Q: How can an antibody grip a surface where charged side chains and exposed backbone sit among hydrophobic patches? That is the problem posed by this target, a Microgenomates group protein containing the N-terminal domain of the ATP synthase F1 delta/epsilon subunit.

The target sequence is MDTLQVRIVSPKGEVFKGEATAVSSRNSVGNFDILPQHANFVTLVRSEKIVVRLISGKAVEFKYDLAIVHAGLGKVDIYTDVPEEMTAK

The starting antibody Fv is VH: QVQLQQSGAELVRPGASVTLSCKASGYSITDLIMHWVKQTPVHGLEWIGTIIPKIGRTAYNQKFKGKAILTAGKSSSTAYMELRSLTSEDSAVYYCTGIFGDSEYWGQGTLVTVSA VL: DVVMTQTPLSLPVSLGDQASISCRSSQSLVDSNGNIRLHWYLQKPGQSPNLLIYKVSNRYSGVPDRFSGSGSGTDFTLKISRVEAEDLGVYFCSQARKMPLTFGGGTKLEIK

The predicted pose of the binder on its target:
Amino acid sequence: MDTLQVRIVSPKGEVFKGEATAVSSRNSVGNFDILPQHANFVTLVRSEKIVVRLISGKAVEFKYDLAIVHAGLGKVDIYTDVPEEMTAK
Amino acid sequence: QVQLQQSGAELVRPGASVTLSCKASGYSITDLIMHWVKQTPVHGLEWIGTIIPKIGRTAYNQKFKGKAILTAGKSSSTAYMELRSLTSEDSAVYYCTGIFGDSEYWGQGTLVTVSA
Amino acid sequence: DVVMTQTPLSLPVSLGDQASISCRSSQSLVDSNGNIRLHWYLQKPGQSPNLLIYKVSNRYSGVPDRFSGSGSGTDFTLKISRVEAEDLGVYFCSQARKMPLTFGGGTKLEIK
């Protein structure tokens, strides 16, 4: 079974680490879902819930003023509480 | 077992630039969030900036914008800090520190001495 | 910037004494998930700073239980119940709620 390895990290520590089937949230374009076969991408989440669906079927929710979501093959890294200047390439 | 190994002491002249390095072993640098910190007797500990090597994003303390430039080599697992236009006020011990999960790792420090 | 103010600047003690170090922030350190982003470091002579306590009261791996942290709002305290020789050095509080990350000025724990 394909799964996602999800990490939520801040500049000074990890908030969450777990194996999931999906990560869902909302960006400036709209709602999005990240599944195990996703393409690579980076998106910004501002004051919206981030929902992590665990392999158990349980959903856990997180909310941050600003988060950078990086999805790469099988992994989702979510960088929380980062300053606005990190949103520029 | 993660270790951050910093480059050796630097003796440089005013106006020059220097690049300090911080090599991560035990983890790839792309697993870390990296900070750089300056220590002097007068000002204590000062955060210089942060790099997230996996996504190439940086943030700087306003005091060090234009002074410090943070980069990372993913394949070499090494973070770099360039200090530009050195003056005697840049003489300090510089630390890199890396964050993985709840674990925090510090390099041993690099002494930079700026002398005419 | 969030200003971190430590007192005292120097704390002379005898071995076995209780020690107490204060740290005050100029702003709340509570994040959107309820975590208080206040940390304590010890820098022993000749060493890098080492994380001692994170998020007010959590001891980092390997830190003895004679170290405890407390506080809320903007006022925080580090206590050492029985000072040992290995505890000597400079203690720093730091905040990680807002960039720039900032440190207190330090408290030197030293023998009377």

A: Hydrophobic patches generally need a close fit, while polar groups need partners to replace the water they lose. All structures and binding effects here are computed, not measured. Numbering is sequential along each chain. Antibody residues are marked heavy or light, and the rest are the target's. Each variant is compared with the template, the best design so far.

Q: What does light M99F do in CDR-L3?

A: It scores about level with the template, which stays unchanged. Methionine rests against the target's P11 and P83. Phenylalanine keeps both and adds V82, but the extra hydrophobic contact brings no clear benefit.

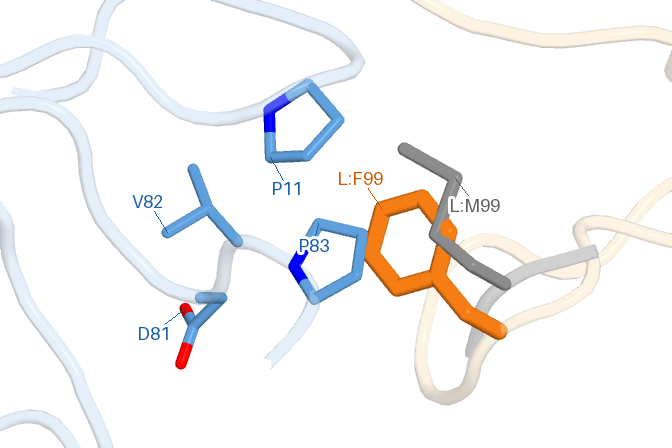
Light M99F is shown with the old side chain in gray, the new one in orange, and target P11, D81, V82 and P83 in blue. Dashes in these pictures mark polar contacts in a single prediction; some don't hold up in repeat predictions, and the text doesn't count them.

Q: And heavy H35R, in CDR-H1?

A: That scores far below the template. Histidine lies against P11 and hydrogen-bonds to its backbone. Arginine bonds to the K12 backbone instead, the antibody shifts, and heavy T50 and heavy I52 lose M86. The longer side chain probably cannot fit without disturbing the wider interface.

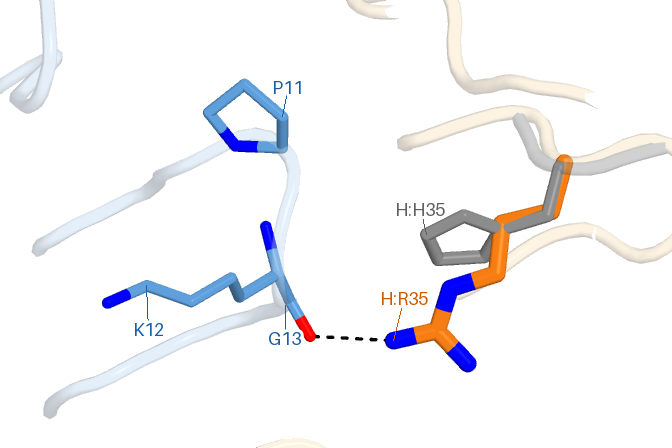
Heavy H35R appears with target P11, K12 and G13, the old binder laid onto the new pose.

Q: How does heavy K54N fare in CDR-H2?

A: It scores much the same and is not kept. Lysine touches H70 and forms a salt bridge with D77, but sits near the positive R7. Asparagine hydrogen-bonds to D77 and Y79. Those bonds and the reduced repulsion may offset the lost salt bridge.

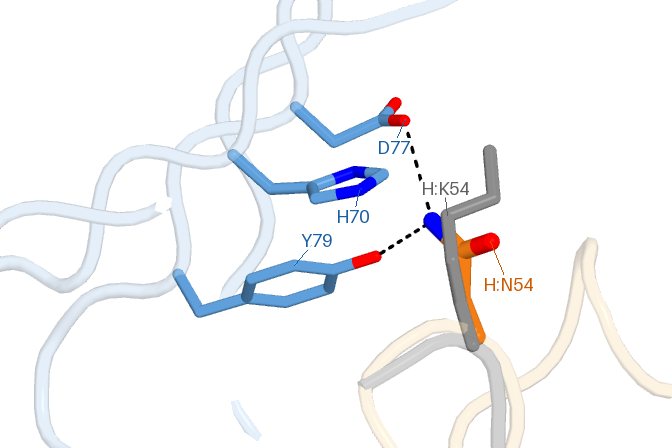
Heavy K54N is drawn with target H70, D77 and Y79.

Q: What about heavy I99V, in CDR-H3?

A: This variant scores above the template and replaces it. Valine, one carbon smaller, touches K12 as isoleucine does. Elsewhere, heavy H35 gains contact with K12 and heavy D102 bonds to the E14 backbone, while heavy I33 loses V9. The smaller side chain may let its neighbors settle around the target's loop.

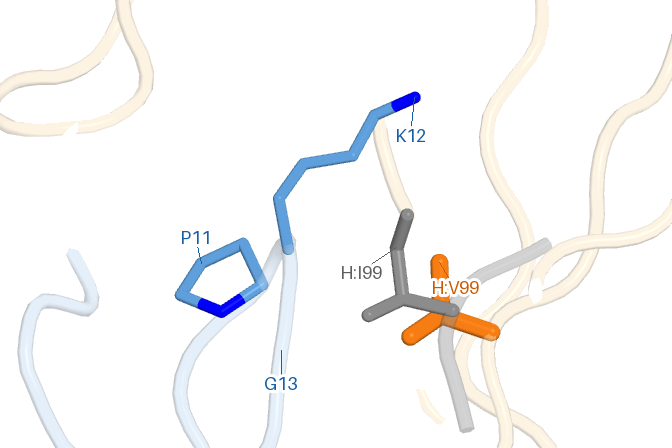
Heavy I99V is seen beside target P11, K12 and G13.

Q: What happens with heavy R57I, in CDR-H2?

A: It scores far below the new template. Arginine hydrogen-bonds to the backbone of M86 and T87 and lies along M86, A88 and K89. An isoleucine side chain cannot make such bonds, which may explain the drop, but its placement is too uncertain to describe.

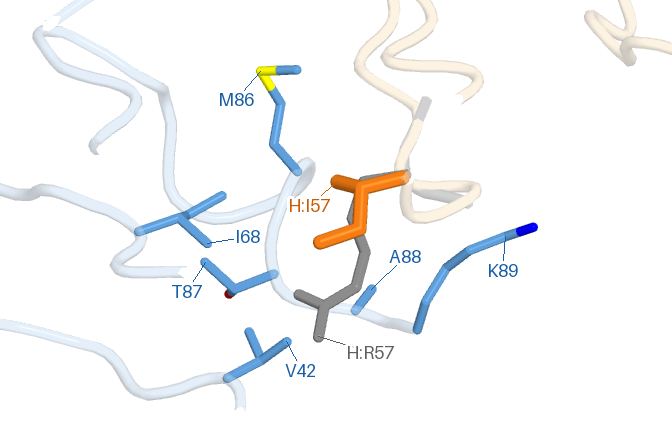
Heavy R57I appears with target V42, I68 and M86 through K89.

Q: How does light M99F do with heavy I99V present?

A: Here it scores below the template. Phenylalanine touches D81, V82 and P83 but gives up methionine's contact with P11, and heavy H35 loses its bond to the P11 backbone. A substitution that is neutral in one background can cost in another, perhaps here because the hold on P11 loosens.

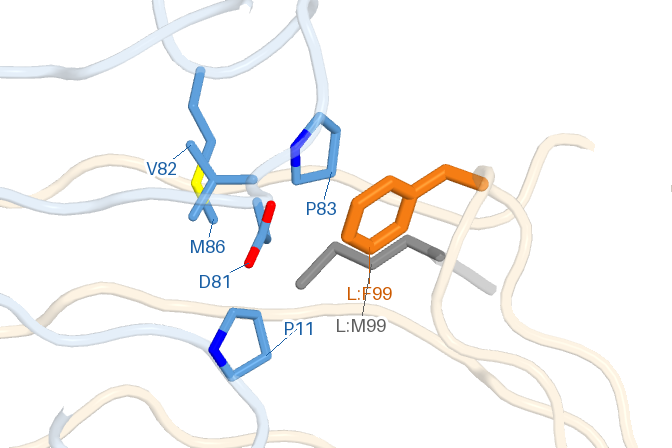
Light M99F is drawn with target P11, D81, V82, P83 and M86.

Q: And heavy R57Y?

A: Tyrosine scores far below the template's arginine. It meets I68, V82 and E85 and bonds to the backbone of P83 and E85, rather than M86 and T87. Heavy T50 and heavy I52 also lose M86. The new contacts apparently cannot replace the arrangement around that methionine.

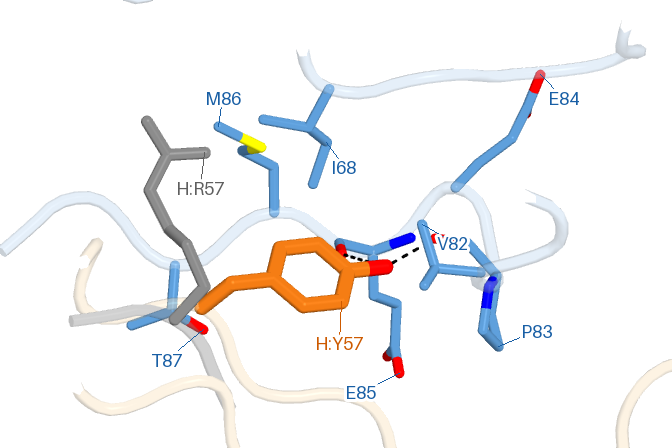
Heavy R57Y is shown with target I68 and V82 through T87.

Q: What does heavy G101Y do in CDR-H3?

A: It scores below the template. Glycine only grazes R7, G13 and E14, whereas tyrosine leans on R7 and K17. Meanwhile heavy F100 loses R7 and heavy D102 loses its E14 backbone bond, so the ring may gain contacts at its neighbors' expense.

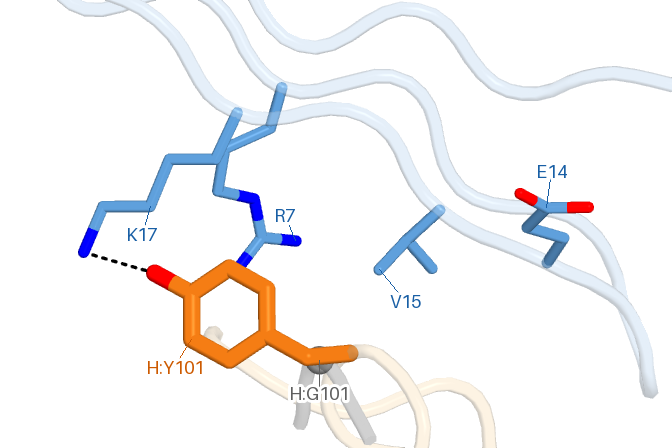
Heavy G101Y appears beside target R7, E14, V15 and K17.

Q: How about heavy R57K?

A: The variant scores far below the template. Lysine keeps the charge and the contact with M86, but bonds to the backbone of A88 instead of M86 and T87. Together with isoleucine and tyrosine, this suggests that the site favors arginine's reach and branched hydrogen-bonding tip, beyond charge alone.

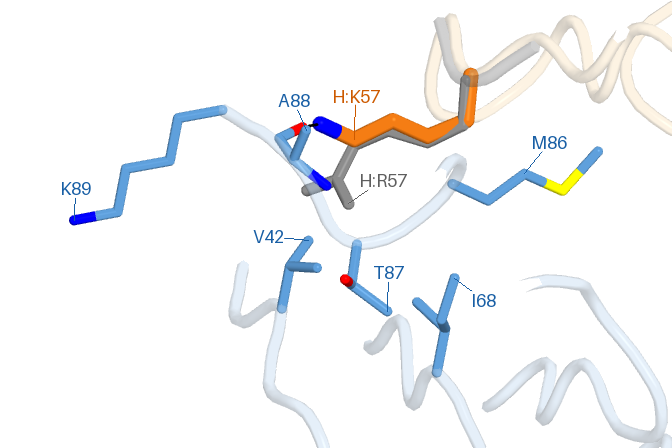
Heavy R57K is seen with target V42, I68 and M86 through K89.

Q: What comes of heavy A59D, also in CDR-H2?

A: It scores far below the template. Alanine nestles against P83, E85 and M86. Aspartate touches P11 instead, and the backbone of heavy Y60 loses its bond to E85. A larger, negative side chain probably suits neither the tight space nor the nearby glutamate.

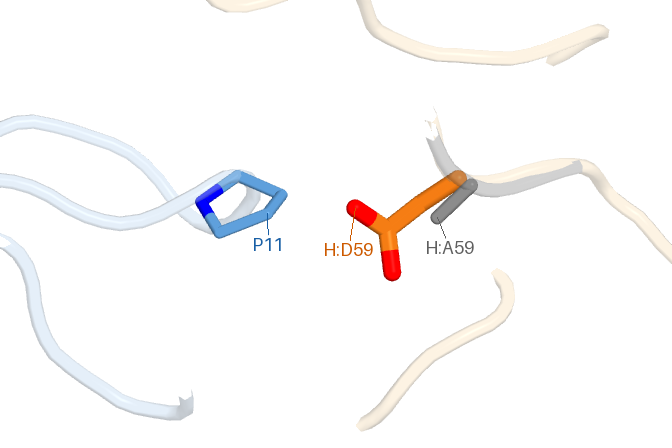
Heavy A59D is drawn with target P11, the old binder laid onto the new pose.

Q: And light R97G, in CDR-L3?

A: Far below the template is where this one scores. Arginine forms a salt bridge with D81, while glycine makes no lasting contact, and light M99 loses P11. Both the missing charge pair and a more flexible loop could contribute.

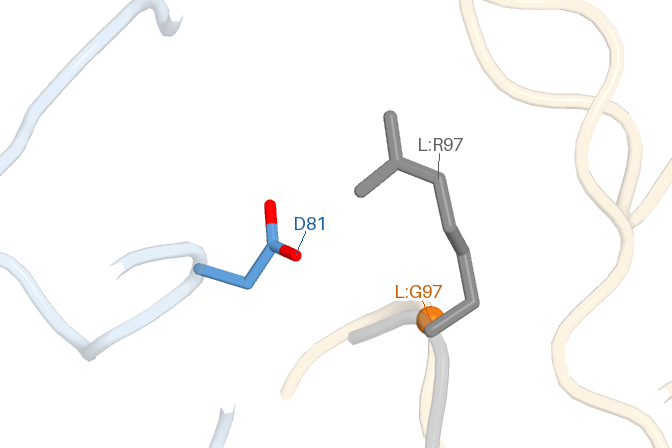
Light R97G is shown with target D81.

Q: What about its neighbor, light A96Y?

A: That scores above the template and is carried forward with heavy I99V. Alanine touches only K12, while tyrosine covers S10 too. Light H39 gains a bond to the K12 backbone, although light R37 loses its bond to S10. The ring seems to fill spare room beside the target's loop.

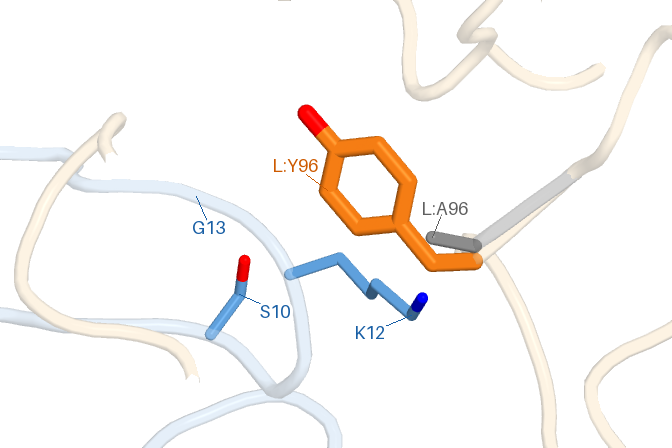
Light A96Y appears with target S10, K12 and G13.

Q: How does light R37Q fare in CDR-L1?

A: It scores above the template and becomes the new one. Arginine's salt bridge with D81 disappears, and glutamine merely brushes S10 and K12. Heavy I55 trades I68 for V42, heavy V99 gains G13 and light D31 meets D81, while heavy H35 loses K12 and heavy D102 its E14 bond. These contacts do not clearly explain the gain, though light R97 still pairs with D81 and may make another arginine unnecessary.

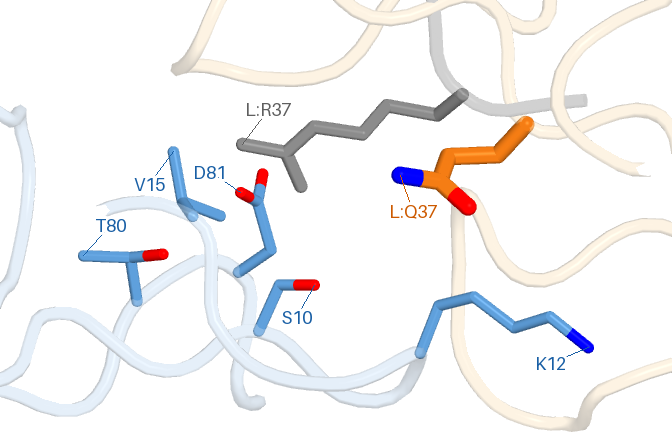
Light R37Q is drawn with target S10, K12, V15, T80 and D81.

Q: What does heavy G101L do?

A: It scores on a par with the template, so glycine stays. Glycine skims E14, and leucine only skims E14 and K17, apparently finding little surface to bury.

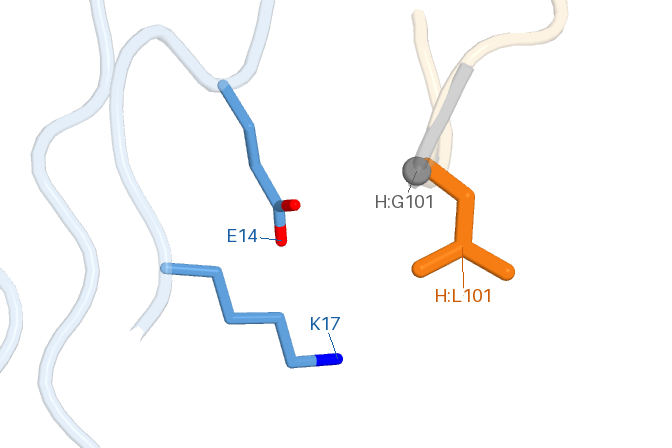
Heavy G101L is seen beside target E14 and K17.

Q: And heavy T30L, in CDR-H1?

A: Variant and template score about alike, and threonine stays. Either side chain hardly reaches R7, consistent with a position at the rim of the interface.

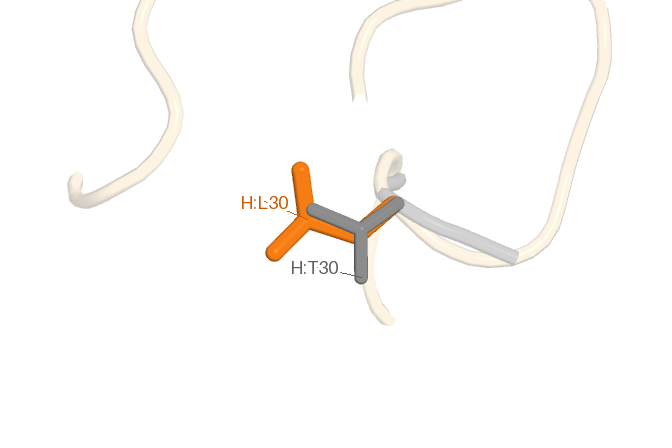
Heavy T30L is shown with no target residue near enough to draw.

Q: What happens with heavy I55Q, in CDR-H2?

A: It scores below the template. Isoleucine sits against V42, H70 and Y79. Glutamine keeps V42 and H70 and adds a hydrogen bond to H70, but loses Y79. This largely hydrophobic patch seems to favor nonpolar coverage over an added polar bond.

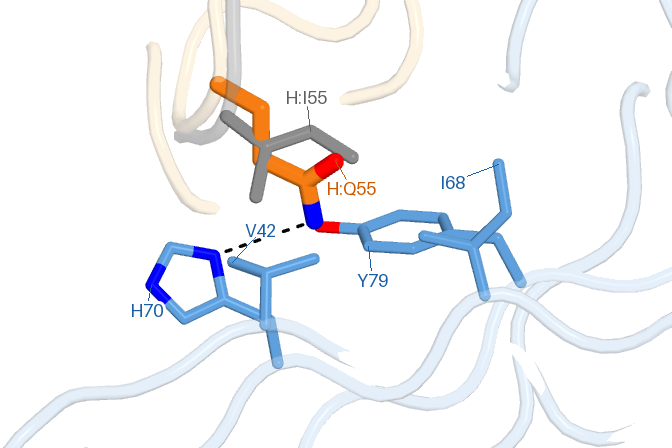
Heavy I55Q appears with target V42, I68, H70 and Y79.

Q: How about heavy E104L, in CDR-H3?

A: Leucine scores far below the template's glutamate. The salt bridge with K12 goes, and leucine finds no stable contact. Heavy G101 gains a backbone bond to E14, but that probably cannot compensate for leaving an enclosed lysine without its countercharge.

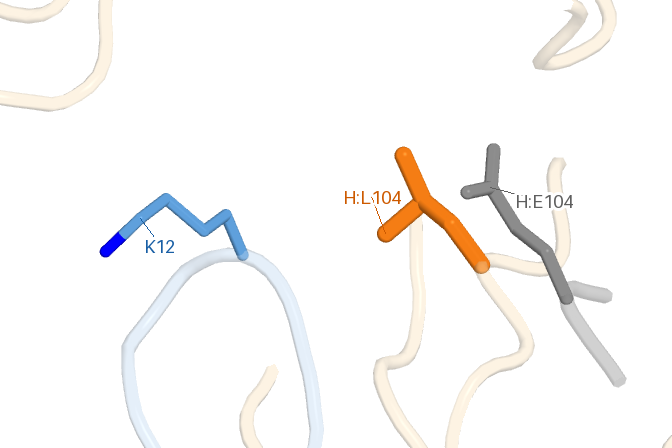
Heavy E104L is drawn with target K12.

Q: Which design is best overall?

A: The one with heavy I99V + light A96Y + light R37Q. It scores far above the starting antibody, and its interface is predicted with confidence.

Its sequence is VH: QVQLQQSGAELVRPGASVTLSCKASGYSITDLIMHWVKQTPVHGLEWIGTIIPKIGRTAYNQKFKGKAILTAGKSSSTAYMELRSLTSEDSAVYYCTGVFGDSEYWGQGTLVTVSA VL: DVVMTQTPLSLPVSLGDQASISCRSSQSLVDSNGNIQLHWYLQKPGQSPNLLIYKVSNRYSGVPDRFSGSGSGTDFTLKISRVEAEDLGVYFCSQYRKMPLTFGGGTKLEIK

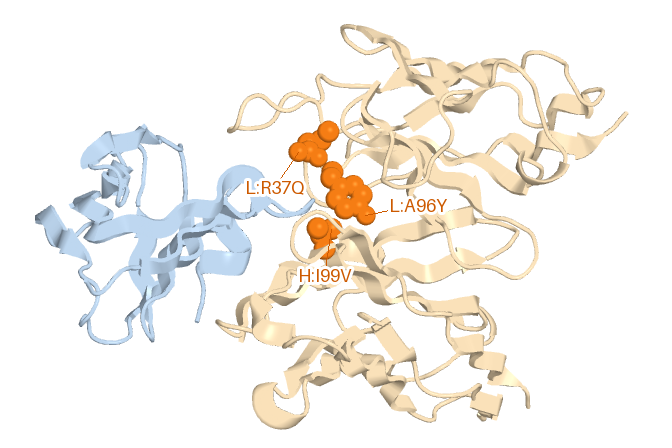
The whole final complex shows the target in pale blue, the binder in pale orange, and the side chains that differ from the start as orange spheres.

Q: What does this target want from a binder?

A: The predictions favor a close fit around P11 and K12: histidine at heavy 35 for the backbone, a negative charge at heavy 104 for the lysine, compact valine at heavy 99 and tyrosine at light 96. Near D81, they favor arginine at light 97 but neutral glutamine at light 37. Around M86, they prefer arginine at heavy 57 and small, uncharged alanine at heavy 59, while hydrophobic isoleucine at heavy 55 covers V42, H70 and Y79.

They argue against removing the salt bridges of heavy E104 or light R97, replacing heavy R57 even with lysine, and placing arginine at heavy 35, aspartate at heavy 59 or glutamine at heavy 55. Extra bulk at heavy 30, heavy 101 or light 99 brings no predicted gain, and aromatic rings at the latter two can set a design back.